Engineer: The target is a plasmid stabilization system protein from Euryarchaeota, or possibly one domain of it: MRYRILLDTHALRDFQDIPEPYHTSIKEKFERLKEGFLPDLDIRKLKGFKNTYRLRVGDYRIIFELNPDYEIIVIGIRPRKTAYR

The starting nanobody, numbered sequentially: QVQLQESGGGLVQAGGSLRVSCAASGRTSRILAMAWFRQAPGKEREFLAAMFRSGSTNYGDSVRGRFTISRDYAKNSVDLQLDGLRPEDTAVYYCAALVDDDDDDDDDGKIYWGQGTQVTVSS

Analyst: Every structure and effect on binding here comes from computation, so treat each as a reasonable guess that has not been measured.

Engineer: Round 1 is S54H+D108G. In CDR2, S54 hydrogen-bonds to target E65. In CDR3, D108 pairs with target R44 and R54 and rests against L46. What happens?

Analyst: Predicted binding is improved, and this becomes the incumbent. H54 keeps the hydrogen bond and adds packing against target D8 and I73, while G108 only grazes the surface. The ring's extra contact or glycine's flexibility may outweigh the lost salt bridges, but their contributions can't be separated.

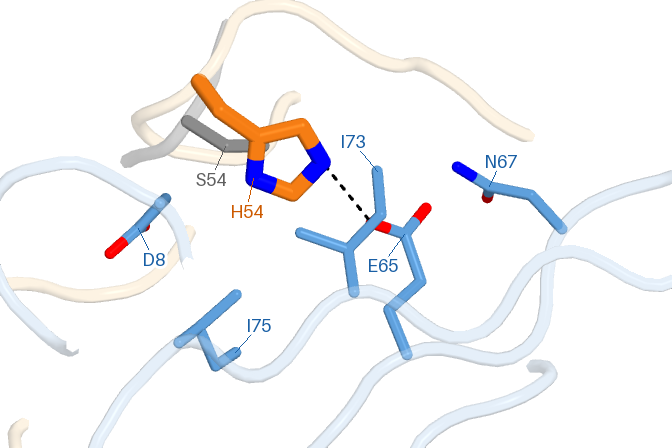
S54H near target D8, E65 and I73, with the old side chain gray, the new one orange and target residues blue. In every panel, a dashed line is a polar contact in that particular model; the text follows the consensus of the predictions, so the two can differ.

Engineer: Round 2 is D103W, replacing a CDR3 salt bridge to target K81.

Analyst: Predicted affinity falls. The tryptophan lies against target R61 and R78, but binder D104 and D106 lose salt bridges too. Packing seems a poor substitute for charge on this basic surface.

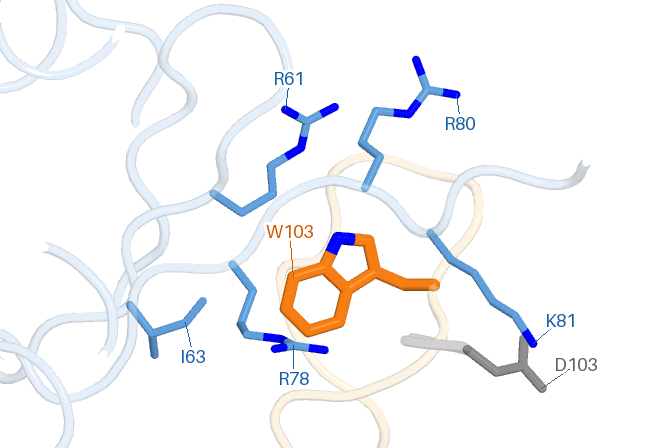
D103W beside target R61, R78 and K81.

Engineer: What about D107Y in round 3? D107 pairs with target R56 and R80 and hydrogen-bonds to R61 and K81.

Analyst: It is predicted to impair binding severely. The tyrosine ends up against target R44, away from the old partners, and neighboring salt bridges go. D107 probably anchors the loop among the arginines.

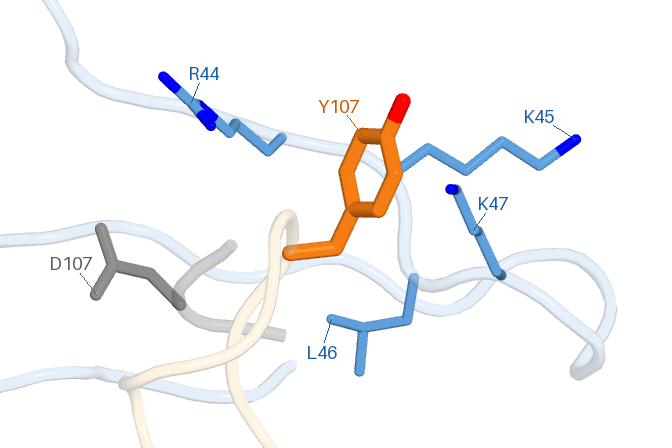
D107Y near target R44 and L46, with the old binder laid onto the new pose.

Engineer: Round 4 is G109A. This CDR3 glycine just brushes target R61 and I63.

Analyst: Predicted binding is reduced. Alanine makes little contact, and although binder D107 gains a salt bridge, D100, D104 and D106 lose pairings. Even a methyl group may disturb the loop's shape.

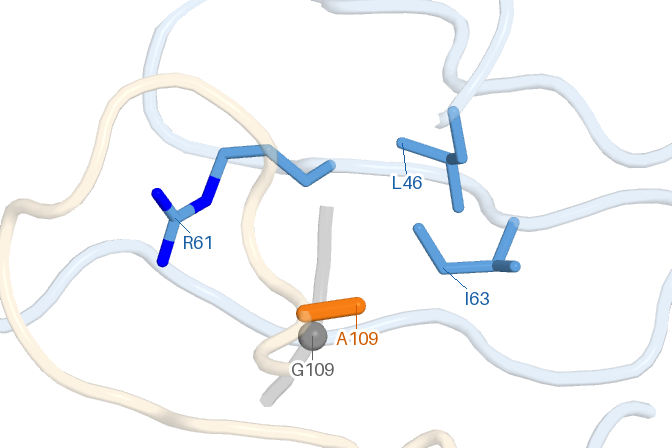
G109A near target L46, R61 and I63.

Engineer: Round 5 combines F52D+G108T. F52, in CDR2, sits against target E65 and I75; G108 skims L46, R54 and I63.

Analyst: Predicted affinity falls sharply, with no reliable pose. Aspartate would remove hydrophobic packing and put acid near acid, while threonine could stiffen CDR3. Either might be responsible.

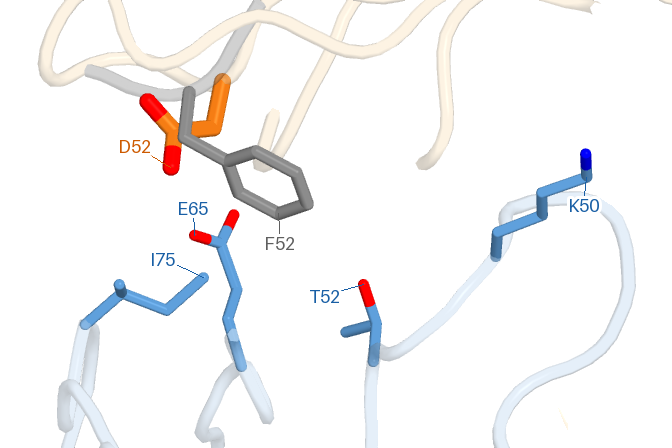
F52D near target E65 and I75.

Engineer: And round 6, R30P+S56I? R30, in CDR1, lies near the like-charged target R78. S56, in CDR2, hydrogen-bonds to target E65.

Analyst: The pair is predicted to impair binding greatly, and the complex is too uncertain to read. Isoleucine can't supply serine's hydrogen bond, and proline may distort CDR1.

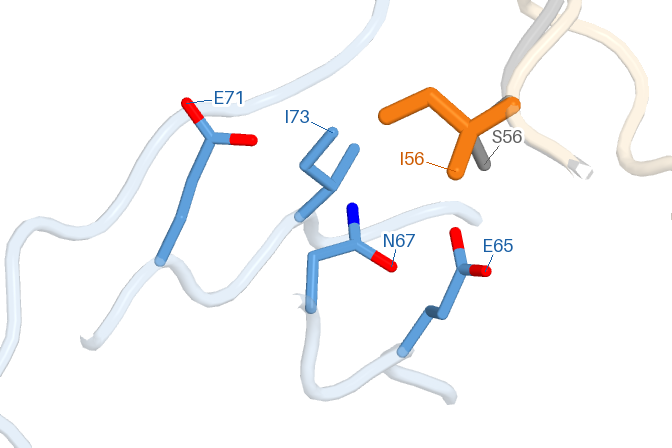
S56I near target E65 and N67.

Engineer: Round 7 is H54K+D106Y. H54 touches target D8, E65 and I73, while D106 pairs with target R44, R54 and R56.

Analyst: Predicted binding is much reduced, and no dependable pose emerges. Losing the acid within that arginine cluster is a plausible cause, though the histidine ring goes too.

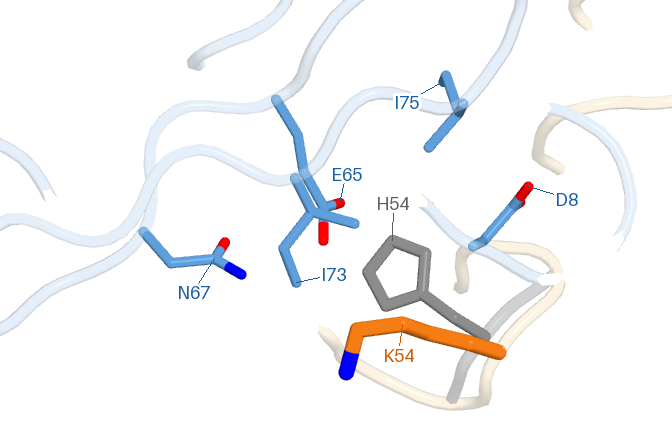
H54K near target D8, E65 and I73.

Engineer: Round 8 is L32M, in CDR1, where leucine packs against target I63 and I75.

Analyst: Predicted affinity rises, so M32 joins the incumbent. It touches the same isoleucines, so the contacts alone don't explain the gain. Perhaps the flexible, unbranched chain fits this hydrophobic strand surface better.

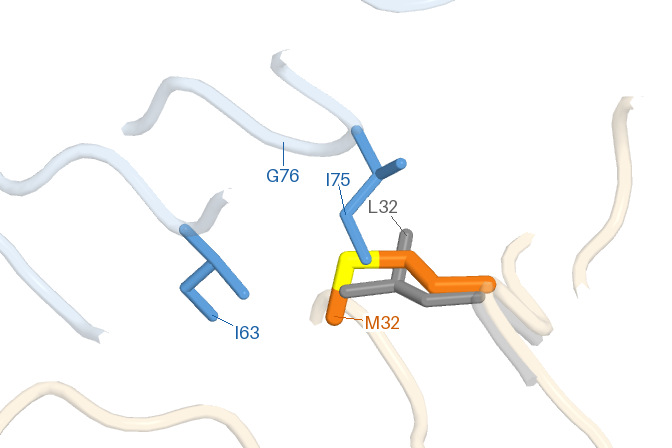
L32M beside target I63 and I75.

Engineer: Round 9 tries D100I+D102E in CDR3. D100 pairs with target R61 and rests on R78, but is near the acidic D14. D102 pairs with target R78.

Analyst: Predicted binding is greatly reduced, leaving no trustworthy pose. Glutamate preserves the charge at 102, which makes losing D100 the likelier cause, though the extra length could also matter.

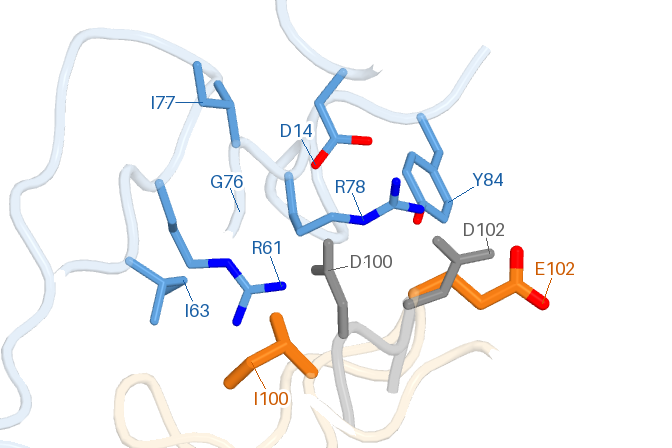
D100I+D102E near target D14, R61 and R78.

Engineer: Round 10 is R30F. R30 now forms a salt bridge with target D14 while staying close to R78.

Analyst: This is predicted to impair binding. Phenylalanine hardly reaches target R78 and can't pair with D14. The salt bridge is apparently worth the nearby repulsion.

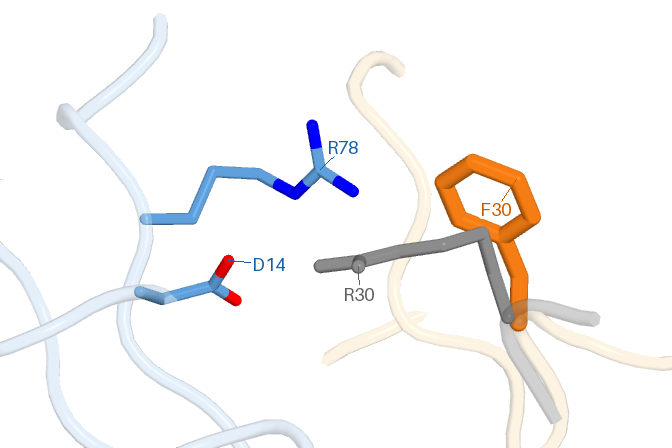
R30F near target D14 and R78.

Engineer: How does D100P fare in round 11? Again, the aspartate contacts target R61 and R78, near D14.

Analyst: Predicted affinity drops steeply. Proline still rests on target R78, and binder D102 takes up pairing with R61, but binder R30 and D104 lose salt bridges. Position 100 probably organizes the surrounding charges, through its acid, its backbone or both.

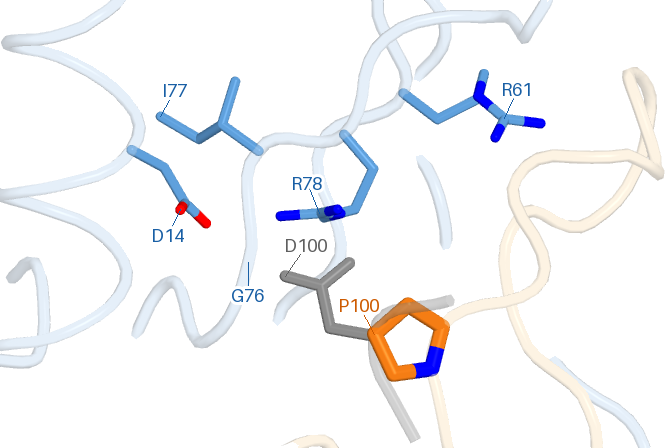
D100P near target D14, R61 and R78.

Engineer: Round 12 is M32S+G108Y. M32 covers target I63 and I75, and G108 lightly touches L46, R54 and I63.

Analyst: Predicted binding is far weaker, without a credible pose. Serine would uncover the isoleucines, and tyrosine may crowd the loop. The blame can't be divided.

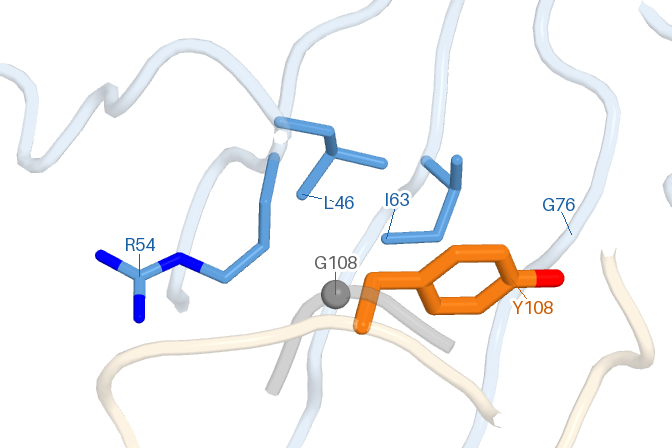
G108Y near target L46, R54 and I63.

Engineer: Round 13 brings S56E+D102S, changing the hydrogen bond to target E65 and the salt bridge to target R78.

Analyst: Together they are predicted to impair binding heavily. E56 lies against target E65 and N67, placing negative charges together, while S102 makes only glancing contacts. Binder D104 and D106 also lose salt bridges. Repulsion and lost attraction probably both contribute.

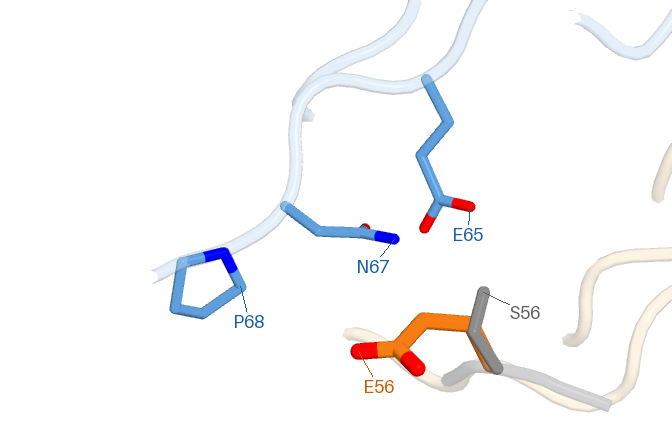
S56E beside target E65 and N67.

Engineer: Round 14 is F52K+G108M. F52 packs on target E65 and I75; G108 has only its faint contacts around L46.

Analyst: Predicted affinity falls a long way, and the pose is unresolved. Lysine could in principle pair with target E65, but would cover I75 less well. Like F52D, it comes with a larger residue at 108, so neither position is tested alone.

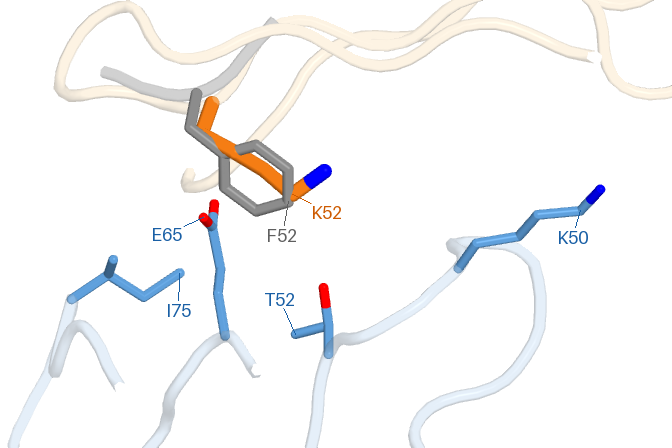
F52K near target E65 and I75.

Engineer: Round 15 is D101Y+D106Q. D101, in CDR3, scarcely touches target R61 and R78, while D106 pairs with R44, R54 and R56.

Analyst: Predicted binding is sharply reduced. Y101's backbone hydrogen-bonds to target R61, but Q106 only brushes that residue, and binder D100 and D103 lose salt bridges. A neutral amide seems unable to hold the arginine cluster, though the tyrosine may contribute.

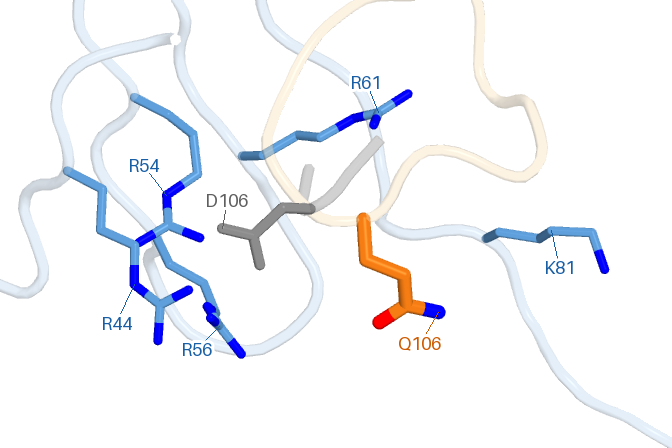
D106Q among target R44, R54, R56 and R61.

Engineer: And D101L+D107N in round 16? D101 has those light contacts, and D107 pairs with target R56 and R80 and packs on R61.

Analyst: There is a large fall in predicted affinity. L101 finds no stable partner, and N107 merely skims target L46 and R54. Asparagine is about aspartate's size, so alongside D107Y this suggests that charge matters, although N107 isn't isolated.

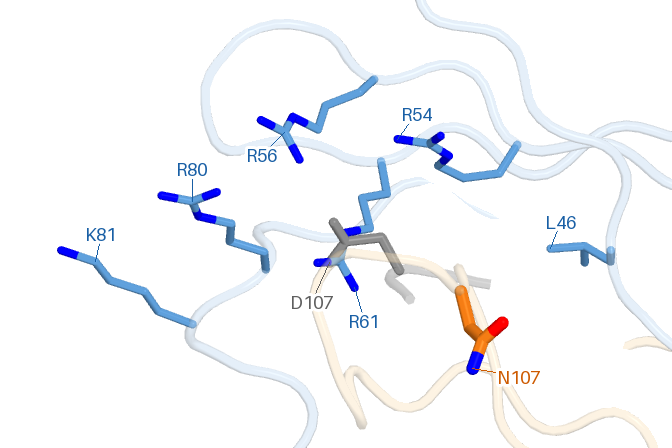
D107N near target L46, R54, R56 and R80.

Engineer: Round 17 is S29D+A33I, both in CDR1. S29 grazes target H10, and A33 grazes target F49.

Analyst: These are predicted to improve binding, and both enter the incumbent. D29 remains peripheral, whereas I33 packs against target F49 and I75. Binder A35 loses its F49 contact, and D106 lets go of target R54. Fuller hydrophobic packing is the likelier explanation, but D29 could also help.

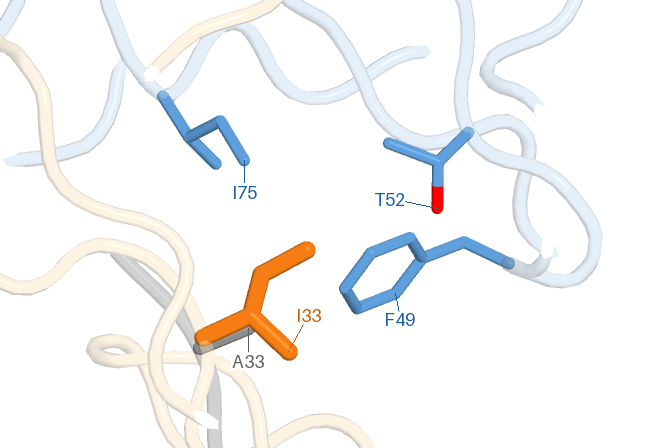
A33I beside target F49 and I75.

Engineer: Round 18 is L98G+D102L, in CDR3. L98 packs against target F49, and D102 now rests on target R78.

Analyst: Predicted binding is drastically reduced, with no convincing pose. Glycine would strip packing from F49 and loosen the loop's base, while leucine removes a charge from a basic neighborhood.

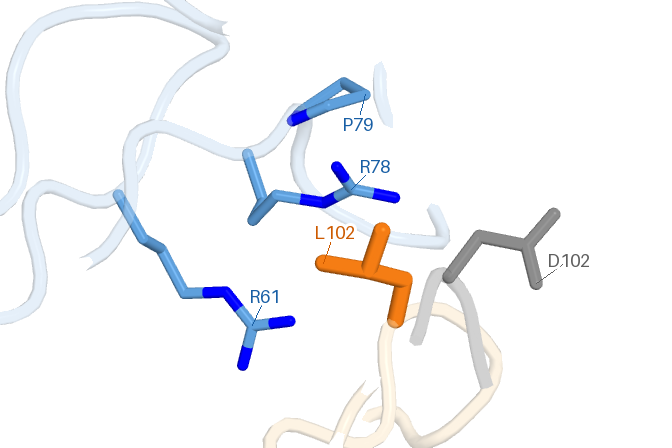
D102L near target R61, R78 and P79.

Engineer: Round 19 is D102L+D106T. D102 lies on target R78, and D106 pairs with target R44 and R56.

Analyst: Predicted affinity falls. L102 packs against target R78 and P79, but T106 loses the salt bridges, and binder D107 shifts toward target R54. Removing acids again appears costly. Since a pose survives with L102 here, L98G probably accounts for much of the previous round's collapse.

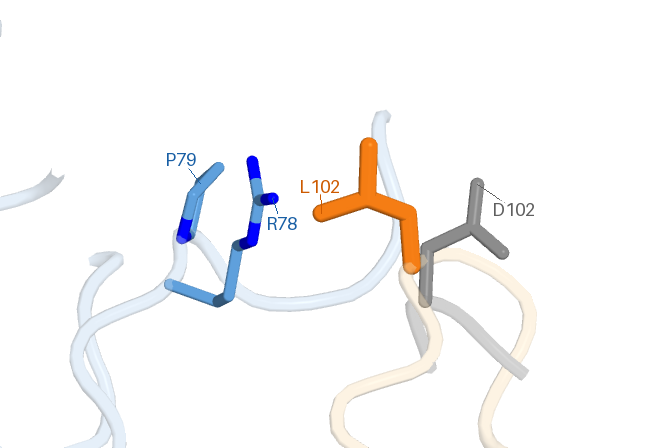
D102L beside target R78 and P79.

Engineer: Which design comes out best?

Analyst: The round 17 incumbent, carrying S29D+L32M+A33I+S54H+D108G. Its predicted binding is greatly improved over the start, and its modelled interface is confident: QVQLQESGGGLVQAGGSLRVSCAASGRTDRIMIMAWFRQAPGKEREFLAAMFRHGSTNYGDSVRGRFTISRDYAKNSVDLQLDGLRPEDTAVYYCAALVDDDDDDDDGGKIYWGQGTQVTVSS

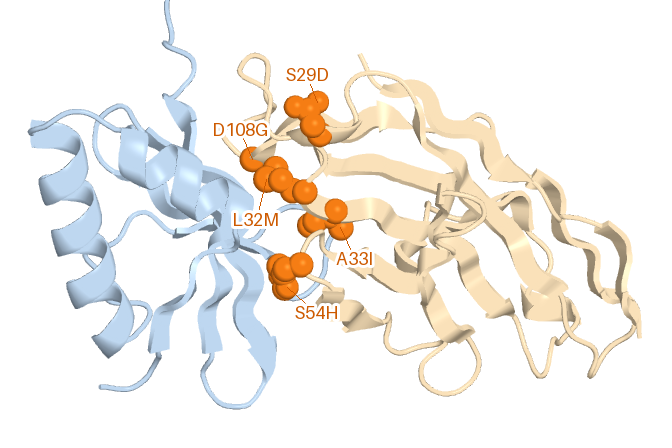
The whole final complex, with the target pale blue, the binder pale orange and side chains that differ from the start as orange spheres.

Engineer: So what does this target want from a binder?

Analyst: The predictions favor hydrophobic cover for target F49, I63 and I75, supplied by binder M32, I33, F52, L98 and I111. The methionine is the only gain traced to a single mutation.

They also favor an acidic CDR3 facing target R44, R56, R61, R78, R80 and K81. Replacing binder D100, D103 or D107 alone reduces predicted binding, and every pair that replaces D106 does too. Glycine looks preferable at 109 and probably at 108, where the evidence comes only from paired mutations.

Around the edge, the modelled interface uses binder R30 against target D14, R53 against target D8, and the hydrogen-bonding H54 and S56 against target E65. Avoid trading the loop's contacting acids for neutral or bulky residues, shrinking the hydrophobic side chains, or placing an acid beside target E65.